# Reading a Modelled Antibody Interface on a STAS-Domain Protein

The target is a putative NTP binding protein from Gammaproteobacteria that contains a STAS domain. The binder, an antibody Fv, covers a patch built from helices and neighbouring loops, where greasy side chains sit among charged ones. Such a patch asks for shape and grease in some places, and for charge or hydrogen bonds in others. Every structure and every verdict on binding here is a model's computation, not a laboratory measurement.

Target sequence: MSGLNIIDKGAGHYLVEGDLTFATIDKQTVKSLSFLTAYKEITLDLGQVRNTDSAGLALMIEWIKYCRAKRTLLRFSNVPKQLLSMARLSGFDQDAHFAVHLG

Starting design: VH: QVQLVQSGAEVKKPGSSVKVSCKASGYTFTDYILHWVRQAPGQGLEWMGVIDPGGGDTDYNQRFKGRVTITADESTSTAYMELSSLRSEDTAVYYCARRRSGQTYLDYWGQGTLVTVSS VL: DIVMTQTPLSLSVTPGQPASISCRSSRSYLFDGASENLHWYLQKPGQSPQLLIYKVSNRYIGVPDRFSGSGSGTDFTLKISRVEAEDVGVYYCSQMNLTQQTFGQGTKLEIK

The two are predicted to dock like this:
């Protein structure tokens, strides 16, 4: 089973690599949110995500909700086309976290 | 004037396939997301799948176990829903319905296509 | 999966009297209150569904002002202040979860 790793690259930049799917996202993944408060501004780089599905979008939404509650400025970079497609199909294409990548 | 005009009623045998068309007019086809919803006789509404006609991206209700395929043809402003390996419980009225991208409500529905599956 | 529960499932009303339909949803992944995406559809006899109320309380174009929607969180209500003969049909509440449209079981409105 392909794994999912989130690697601290320093200065609020994190690299997300592996699969962002139902198979790799479990209860611990959803609950492990404390890294999102280590900096006031966080960039999650998705450029090394190999496969993704609707669980990946759901996790991104949970990250957004958590950062909003904690007043952390969250950005995504290198968002895979599969996730952007899912955002449009799910009606999230007007949310700022997704809109900057669709337009 | 917005229209979603669906193909006519069909009578099918178990094990066969059906392809229902939904022709759009009166609006910019690629500005709207299309959903397919069915209704068995005397029953409620059941979601089947969705297509973004601007790129052909789709998602499906897993209850159909890969039996449903949704496509769109931009040049004719027409979407299609194909259901394979038909069973008697697939007897229903099949609707296409649209929503604006960024919204979640279905603001216009096609007239429906009755598909009857009987031996 | 989201489960949408409507009450009552059937309603028989004297013309001119009010009607009220309740819709209760399970929790959703949707995360902001401006996106309370609860919608109401009416399916008149022999017709396809038509949009009645969107985003809880907004009447769609051409919908009479005797129809009103309210609610928040997981509890929503559709009210008809004075039922008319043209209001007969089945009323569905709906929310979208990720890509999936979900519907209540429907409430059949009849005239006594």
């Amino acid at each position: 089973m392909s794994g999912l790793n989130i690697i601290d690259k320093g200065a609020g930049h994190y690299l997300v690599e592996g699969d962002l799917t139902f198979a790799t996202i479990d209860k611990q993944t959803v609950k492990s949110l404390s890294f999102l408060t280590a900096y006031k501004e966080i960039t999650l780089d998705l450029g090394q995500v190999r496969n993704t599905d609707s669980a990946g979008l759901a996790l991104m939404i949970e990250w957004i909700k958590y950062c909003r509650a904690k007043r952390t400025l969250l950005r995504f970079s290198n968002v895979p086309k599969q996730l952007l497609s899912m955002a449009r199909l799910s009606g999230f294409d007007q949310d700022a976290h997704f809109a900057v990548h669709l337009g | 004037q917005v229209q979603l005009v669906q193909s006519g009623a069909e009578v099918k045998k178990p094990g066969s396939s059906v392809k229902v068309s939904c022709k759009a007019s009166g609006y910019t086809f690629t500005d709207y997301i299309l959903h397919w919803v069915r209704q068995a006789p005397g029953q409620g509404l059941e979601w089947m799948g969705v297509i973004d006609p601007g790129g052909g991206d789709t998602d499906y209700n897993q209850r159909f176990k890969g039996r449903v395929t949704i496509t769109a043809d931009e040049s004719t402003s027409t979407a299609y829903m194909e259901l394979s390996s038909l069973r008697s419980e697939d007897t229903a009225v099949y609707y296409c319905a649209r929503r604006r991208s960024g919204q979640t409500y279905l603001d216009y529905w096609g007239q429906g296509t009755l598909v009857t599956v009987s031996s | 999966d989201i489960v949408m529960t409507q009450t009552p499932l059937s309603l028989s009303v004297t013309p001119g009297q009010p009607a009220s339909i309740s819709c209760r949803s399970s929790r959703s992944y949707l995360f902001d209150g401006a996106s309370e995406n609860l919608h109401w559809y009416l399916q008149k006899p022999g017709q396809s569904p038509q949009l009645l109320i969107y985003k809880v309380s907004n009447r769609y174009i051409g919908v009479p002002d005797r129809f009103s929607g309210s609610g928040s969180g997981t509890d929503f209500t559709l009210k008809i202040s004075r039922v008319e003969a043209e209001d007969v049909g089945v009323y569905y509440c709906s929310q979208m979860n990720l890509t999936q449209q979900t519907f209540g079981q429907g409430t059949k409105l009849e005239i006594k």

Residues are numbered sequentially along each chain, not by an antibody scheme. HC and LC mark the binder's heavy and light chains. At the start, HC Val50 packs against target Leu89, HC Asp52 forms a salt bridge with target Arg88, and HC Asp57 hydrogen-bonds to target Ser85. The side chain of HC Arg99 hydrogen-bonds to the backbone of target Leu89. LC Phe31 lies against target Ile61, Ile64, Lys65, Arg68 and Phe92. This design is the first reference.

Trial 1. The variant carrying HC Asp52Glu, HC Ser101Asn and LC Leu98Phe is scored against the reference, and its binding is predicted to be far worse. The reference stays. Before the changes, Asp52 pairs with target Arg88, Ser101 hydrogen-bonds to target Asp93, and Leu98 grazes several residues, including Leu57 and Ser90. The variant has no reliable modelled placement, so its contacts cannot explain the drop or say which change matters.

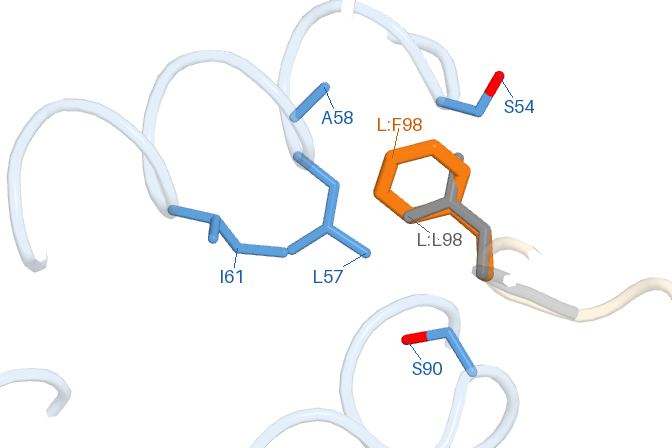
LC Leu98Phe near target Ser54, Leu57, Ala58, Ile61 and Ser90, with the old side chain gray, the new one orange and the target's residues blue. Each close-up shows one of several predicted models, with close polar atoms joined by dashes; only those that persist from model to model count as bonds in the text.

Trial 2. As a result of LC Tyr29Asp, LC Phe31Trp and LC Thr99Val, predicted affinity decreases, and the reference is kept. Tyr29 only skims target Ile61, Lys65 and Phe92, Phe31 packs broadly over the same area, and Thr99 rests on target Leu89. The model is again unsure where the altered binder sits, so the three changes share the loss.

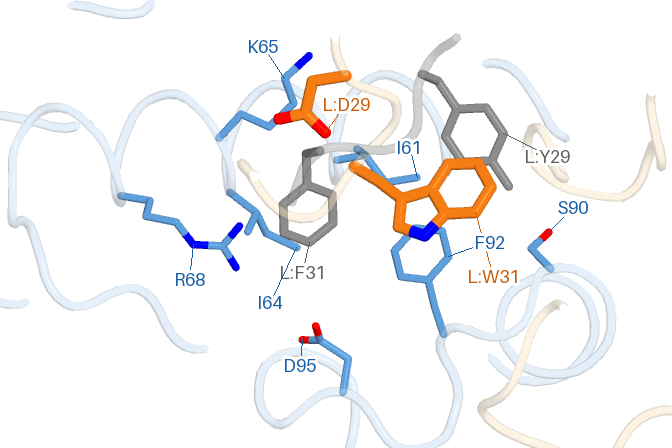
LC Phe31Trp and LC Tyr29Asp near target Ile61, Ile64, Lys65, Arg68, Ser90, Phe92 and Asp95.

Trial 3. A single change in the third heavy-chain loop, HC Arg99Leu, is predicted to weaken binding to the target greatly. It is not carried forward. The arginine side chain hydrogen-bonds to the backbone of target Leu89. Leucine cannot form hydrogen bonds through its side chain, which probably accounts for much of the loss, although the variant's own pose is too uncertain to confirm it.

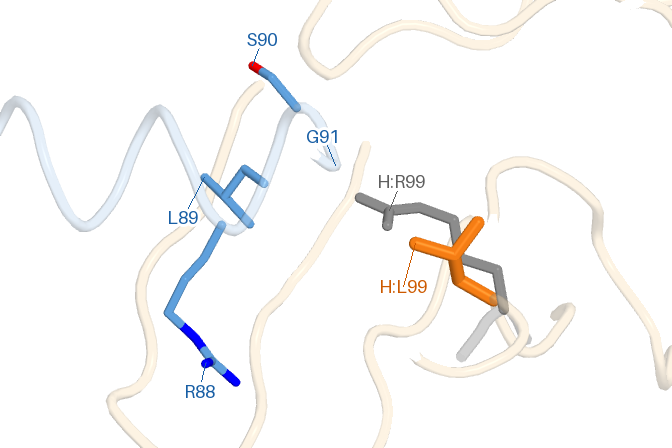
HC Arg99Leu near target Arg88, Leu89, Ser90 and Gly91, with the variant laid onto the earlier design's pose.

Trial 4. The LC Phe31Thr variant is scored against the reference, and its binding is predicted to be about equivalent. The reference does not change. Phenylalanine packs on five target residues, while threonine merely brushes Lys65. In this version of the binder, then, the broad contact of Phe31 seems to add little, and the contacts do not show why.

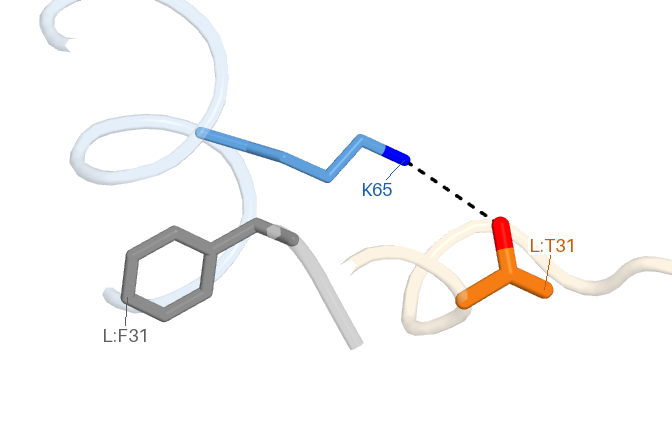
LC Phe31Thr near target Lys65, with the old binder laid onto the new pose.

Trial 5. As a result of LC Gly33Phe, predicted affinity increases, and the variant becomes the new reference. Glycine has no lasting contact with the target. Phenylalanine itself only grazes Ala58, Glu62 and Lys65, but its neighbours resettle: LC Leu30 now packs on target Asp26, and LC Phe31 trades Ile61, Ile64 and Phe92 for Val30 and Ala58. The gain may come largely from this rearrangement.

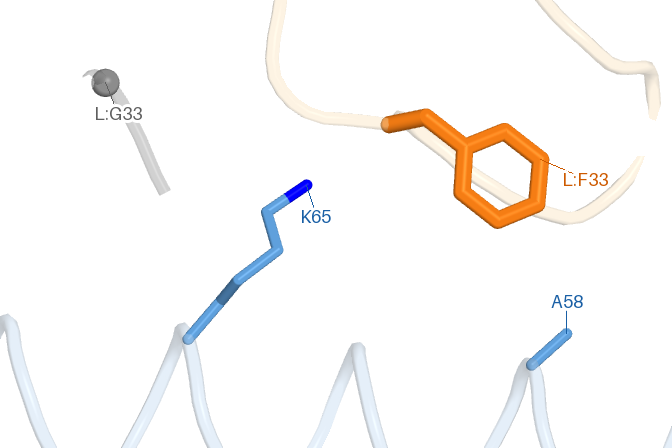
LC Gly33Phe near target Ala58 and Lys65, with the old binder laid onto the new pose.

Trial 6. A three-part change, HC Val50Ile, HC Gly102Arg and LC Phe31Pro, is predicted to weaken binding to the target. The reference stays in place. Ile50 still packs on target Leu89. Arg102 gives up a backbone hydrogen bond to target Asp93 and packs on Gln94 instead. Pro31 loses the contacts with Val30, Ala55, Ala58, Leu59 and Glu62, keeping a light touch on Lys65. The whole pose also shifts, so no one change can be blamed.

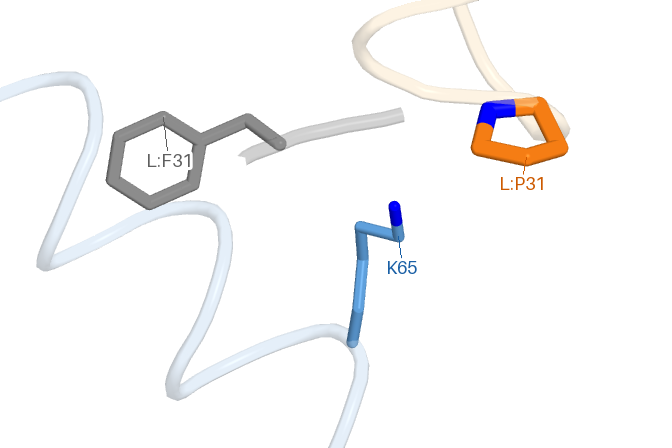
LC Phe31Pro near target Lys65, with the old binder laid onto the new pose.

Trial 7. The variant with HC Ser101Thr, HC Gln103Lys and LC Asn97Phe is scored against the reference, and its binding is predicted to be better. All three changes are carried forward. Yet none visibly gains a contact: Thr101 still skims target Arg88, Asp93 and Gln94, Lys103 still skims Gly91, and Phe97 has no steady partner. What does change is LC Phe33, which now packs on target Ile61 and Glu62 and adds a backbone hydrogen bond to Glu62. Which change brings this about is unresolved.

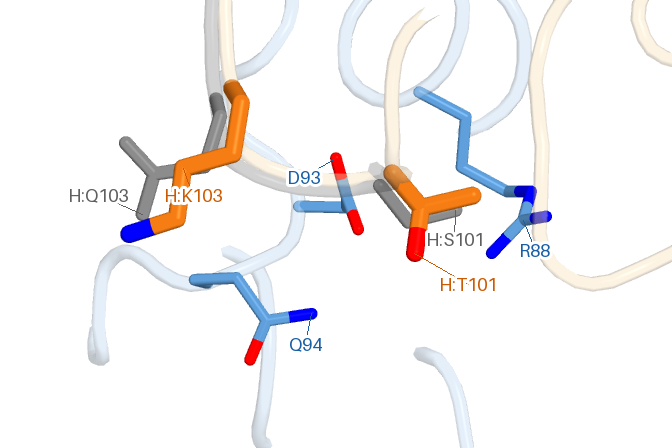
HC Ser101Thr and HC Gln103Lys near target Arg88, Asp93 and Gln94.

Trial 8. As a result of LC Asp32Glu, predicted affinity holds roughly steady, and the reference is retained. Aspartate forms a salt bridge with target Lys31 and backbone hydrogen bonds to Glu62 and Lys65, but its negative charge also sits near that of Glu62. Glutamate keeps only the backbone bond to Glu62. The lost attraction may be offset by relief from the like charge.

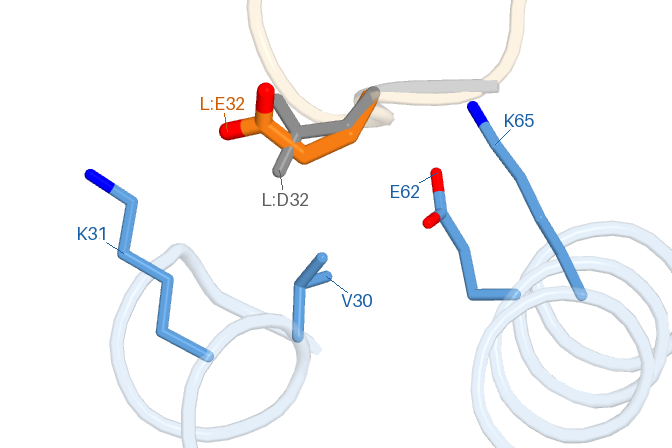
LC Asp32Glu near target Val30, Lys31, Glu62 and Lys65.

Trial 9. A larger, aromatic side chain in the third heavy-chain loop, HC Thr101Tyr, is predicted to leave binding to the target much as it is. The reference remains. Tyrosine packs firmly on target Arg88 and Asp93, where threonine only grazes them. Meanwhile LC Leu98 loses its backbone hydrogen bond to target Ser90, which may cancel the gain.

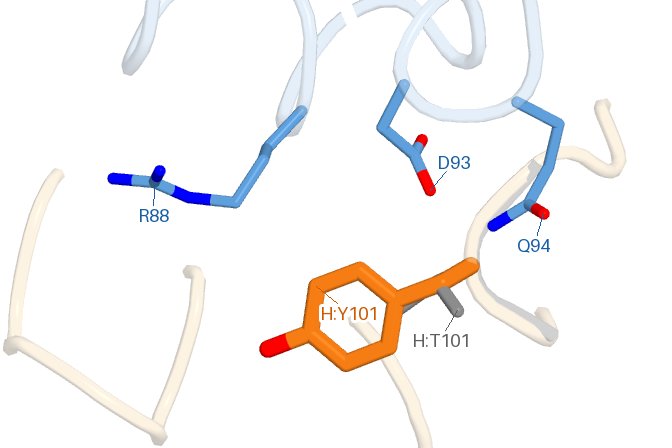
HC Thr101Tyr near target Arg88, Asp93 and Gln94.

Trial 10. The HC Arg99Ser variant is scored against the reference, and its binding is predicted to be far worse. It is set aside. Serine is polar but much shorter than arginine, and probably cannot reach the backbone of target Leu89; it makes no steady contact at all. The salt bridge from HC Asp52 to target Arg88 also disappears, though HC Asp57 forms one with the same residue.

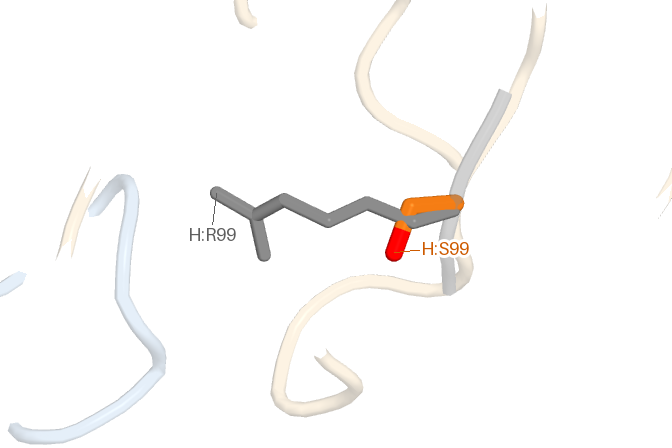
HC Arg99Ser, with the old binder laid onto the new pose and no target residue close enough to be drawn.

Trial 11. As a result of LC Phe31Asn, LC Phe33Tyr and LC Leu98Asn, predicted affinity decreases sharply, and the reference holds. Asn31 loses all of Phe31's packing on Ile25, Val30, Ala55, Ala58 and Glu62. Tyr33 still packs on Ala58 and Ile61 but drops its backbone bond to Glu62. Asn98 keeps its place beside target Ser54 and gains a hydrogen bond to that residue's backbone. The bare position 31 is a plausible culprit, but this trial cannot isolate it.

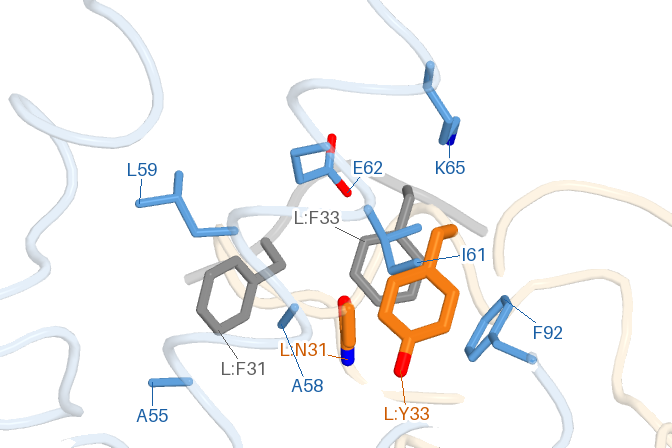
LC Phe33Tyr and LC Phe31Asn near target Ala55, Ala58, Leu59, Ile61, Glu62, Lys65 and Phe92.

Trial 12. A change away from the contact surface, LC Gln101Met, is predicted to strengthen binding to the target. It joins the reference. Neither glutamine nor methionine has a steady contact with the target, so the interface offers no explanation for the gain.

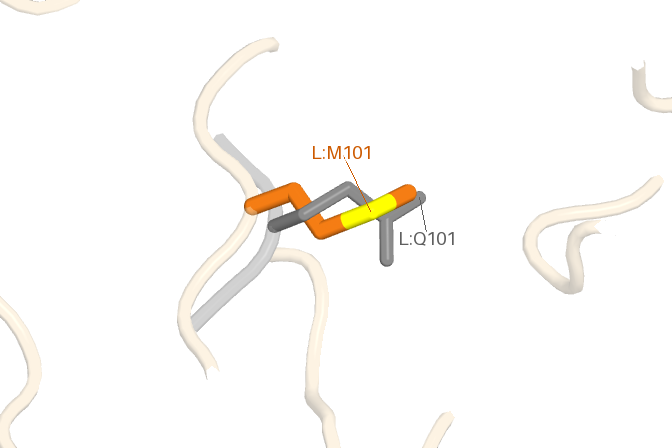
LC Gln101Met, with no target residue close enough to be drawn.

Trial 13. The LC Phe31Ser variant is scored against the reference, and its binding is predicted to be far worse. The reference is unchanged. Phe31 packs on target Ile25, Val30, Ala55, Ala58, Leu59 and Glu62; serine holds none of them, and neighbouring LC Leu30 loses Ile25, Asp26 and Lys27. Serine is probably too small and too polar to fill this largely greasy site.

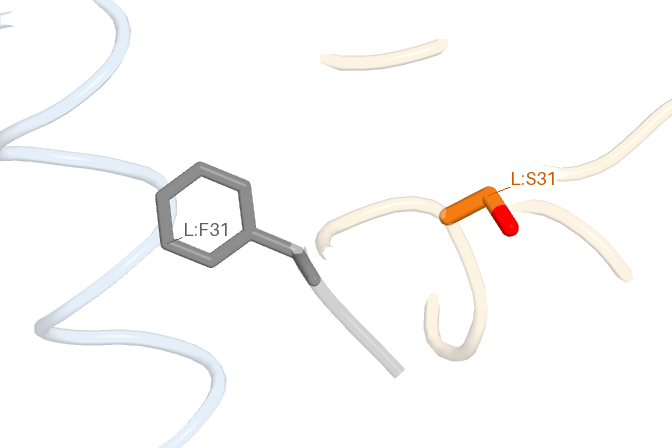
LC Phe31Ser, with the old binder laid onto the new pose and no target residue close enough to be drawn.

Trial 14. As a result of HC Ile33Met, HC Thr58Arg and LC Phe31Glu, predicted affinity decreases sharply, and none of the three is kept. Met33 packs on target Arg88, which isoleucine only grazed, and Arg58 touches Leu89 as lightly as threonine did. Glu31 loses every steady contact of Phe31, and LC Leu30 again loses its hold on Ile25, Asp26 and Lys27. A charged side chain suits that greasy site poorly, though the three effects are not separated.

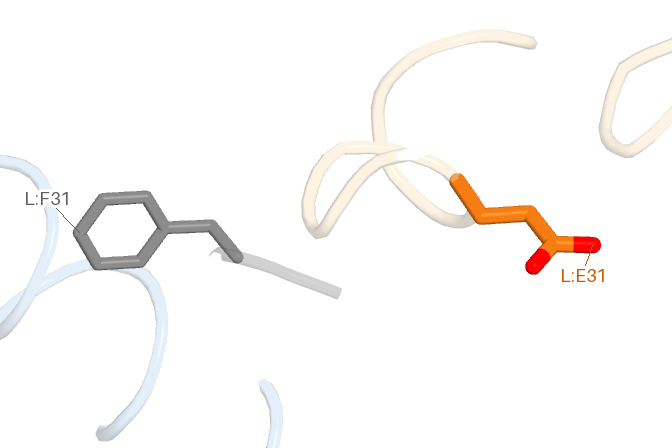
LC Phe31Glu, with the old binder laid onto the new pose and no target residue close enough to be drawn.

Trial 15. A proline in the first light-chain loop, LC Leu30Pro, is predicted to weaken binding to the target. The reference stands. Proline still packs on target Asp26, Lys27 and Val30 and adds a backbone hydrogen bond to Lys27, but it loses Ile25, and LC Asp32 loses its backbone bond to Glu62. Proline's smaller side chain may simply cover less of the surface.

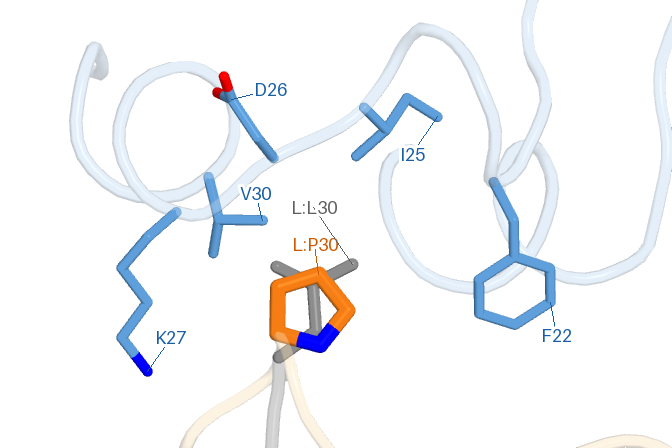
LC Leu30Pro near target Phe22, Ile25, Asp26, Lys27 and Val30.

Trial 16. The LC Phe33Leu variant is scored against the reference, and its binding is predicted to be about equivalent. The reference is not replaced. Leucine keeps the packing on target Ile61 and Glu62 but gives up Ala58, Lys65 and the backbone bond to Glu62. Bulk and grease seem to matter more here than an aromatic ring.

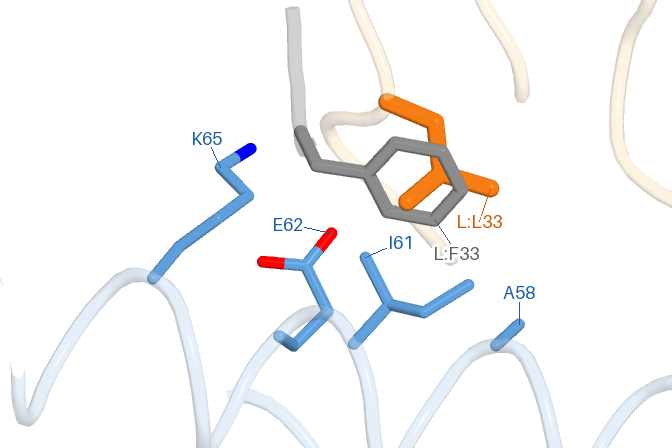
LC Phe33Leu near target Ala58, Ile61, Glu62 and Lys65.

Trial 17. As a result of HC Asp52Tyr, predicted affinity holds about level, and the reference keeps aspartate. The salt bridge with target Arg88 gives way to tyrosine packing on the same residue, while HC Asp57 gains packing on Leu89 and LC Thr99 gains packing on Met86. These new contacts may make up for the lost charge pair.

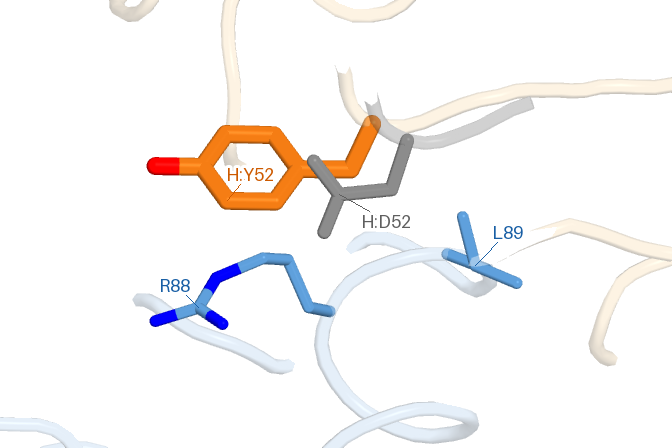
HC Asp52Tyr near target Arg88 and Leu89.

The overall best is therefore the design reached in trial 12. It carries HC Ser101Thr, HC Gln103Lys, LC Gly33Phe, LC Asn97Phe and LC Gln101Met, and its predicted binding is far better than the starting design's.

Best design: VH: QVQLVQSGAEVKKPGSSVKVSCKASGYTFTDYILHWVRQAPGQGLEWMGVIDPGGGDTDYNQRFKGRVTITADESTSTAYMELSSLRSEDTAVYYCARRRTGKTYLDYWGQGTLVTVSS VL: DIVMTQTPLSLSVTPGQPASISCRSSRSYLFDFASENLHWYLQKPGQSPQLLIYKVSNRYIGVPDRFSGSGSGTDFTLKISRVEAEDVGVYYCSQMFLTQMTFGQGTKLEIK

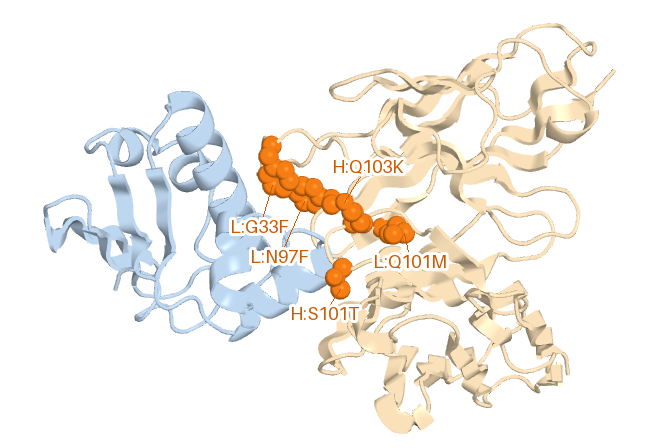
The whole complex, with the target pale blue, the binder pale orange and the side chains that differ from the start shown as orange spheres.

What does this target want from a binder? On the heavy chain, the predictions most clearly favor arginine at position 99, long and polar enough to hydrogen-bond to the backbone of target Leu89. Greasy leucine and short serine each cost a great deal on their own. Position 52 faces target Arg88 and appears to accept either aspartate's charge or tyrosine's packing. Position 101 tolerates threonine or tyrosine.

On the light chain, the predictions favor a greasy cluster in the first loop. Position 33 does better with phenylalanine than with glycine, and leucine serves about as well. With Phe33 in place, position 31 favors phenylalanine, which packs around target Val30 and Ala58. Serine there is strongly unfavorable by itself; asparagine, glutamate and proline also appear in weaker variants, but only alongside other changes. Threonine was harmless at 31 only before position 33 was filled, so a position's value can depend on its neighbours. Leucine is preferred to proline at position 30, while position 32 accepts aspartate or glutamate.

The main things to avoid are losing the long polar reach at HC 99 and putting a small polar side chain at LC 31 beside Phe33. Methionine at LC 101 is also favored, for reasons the contacts do not reveal.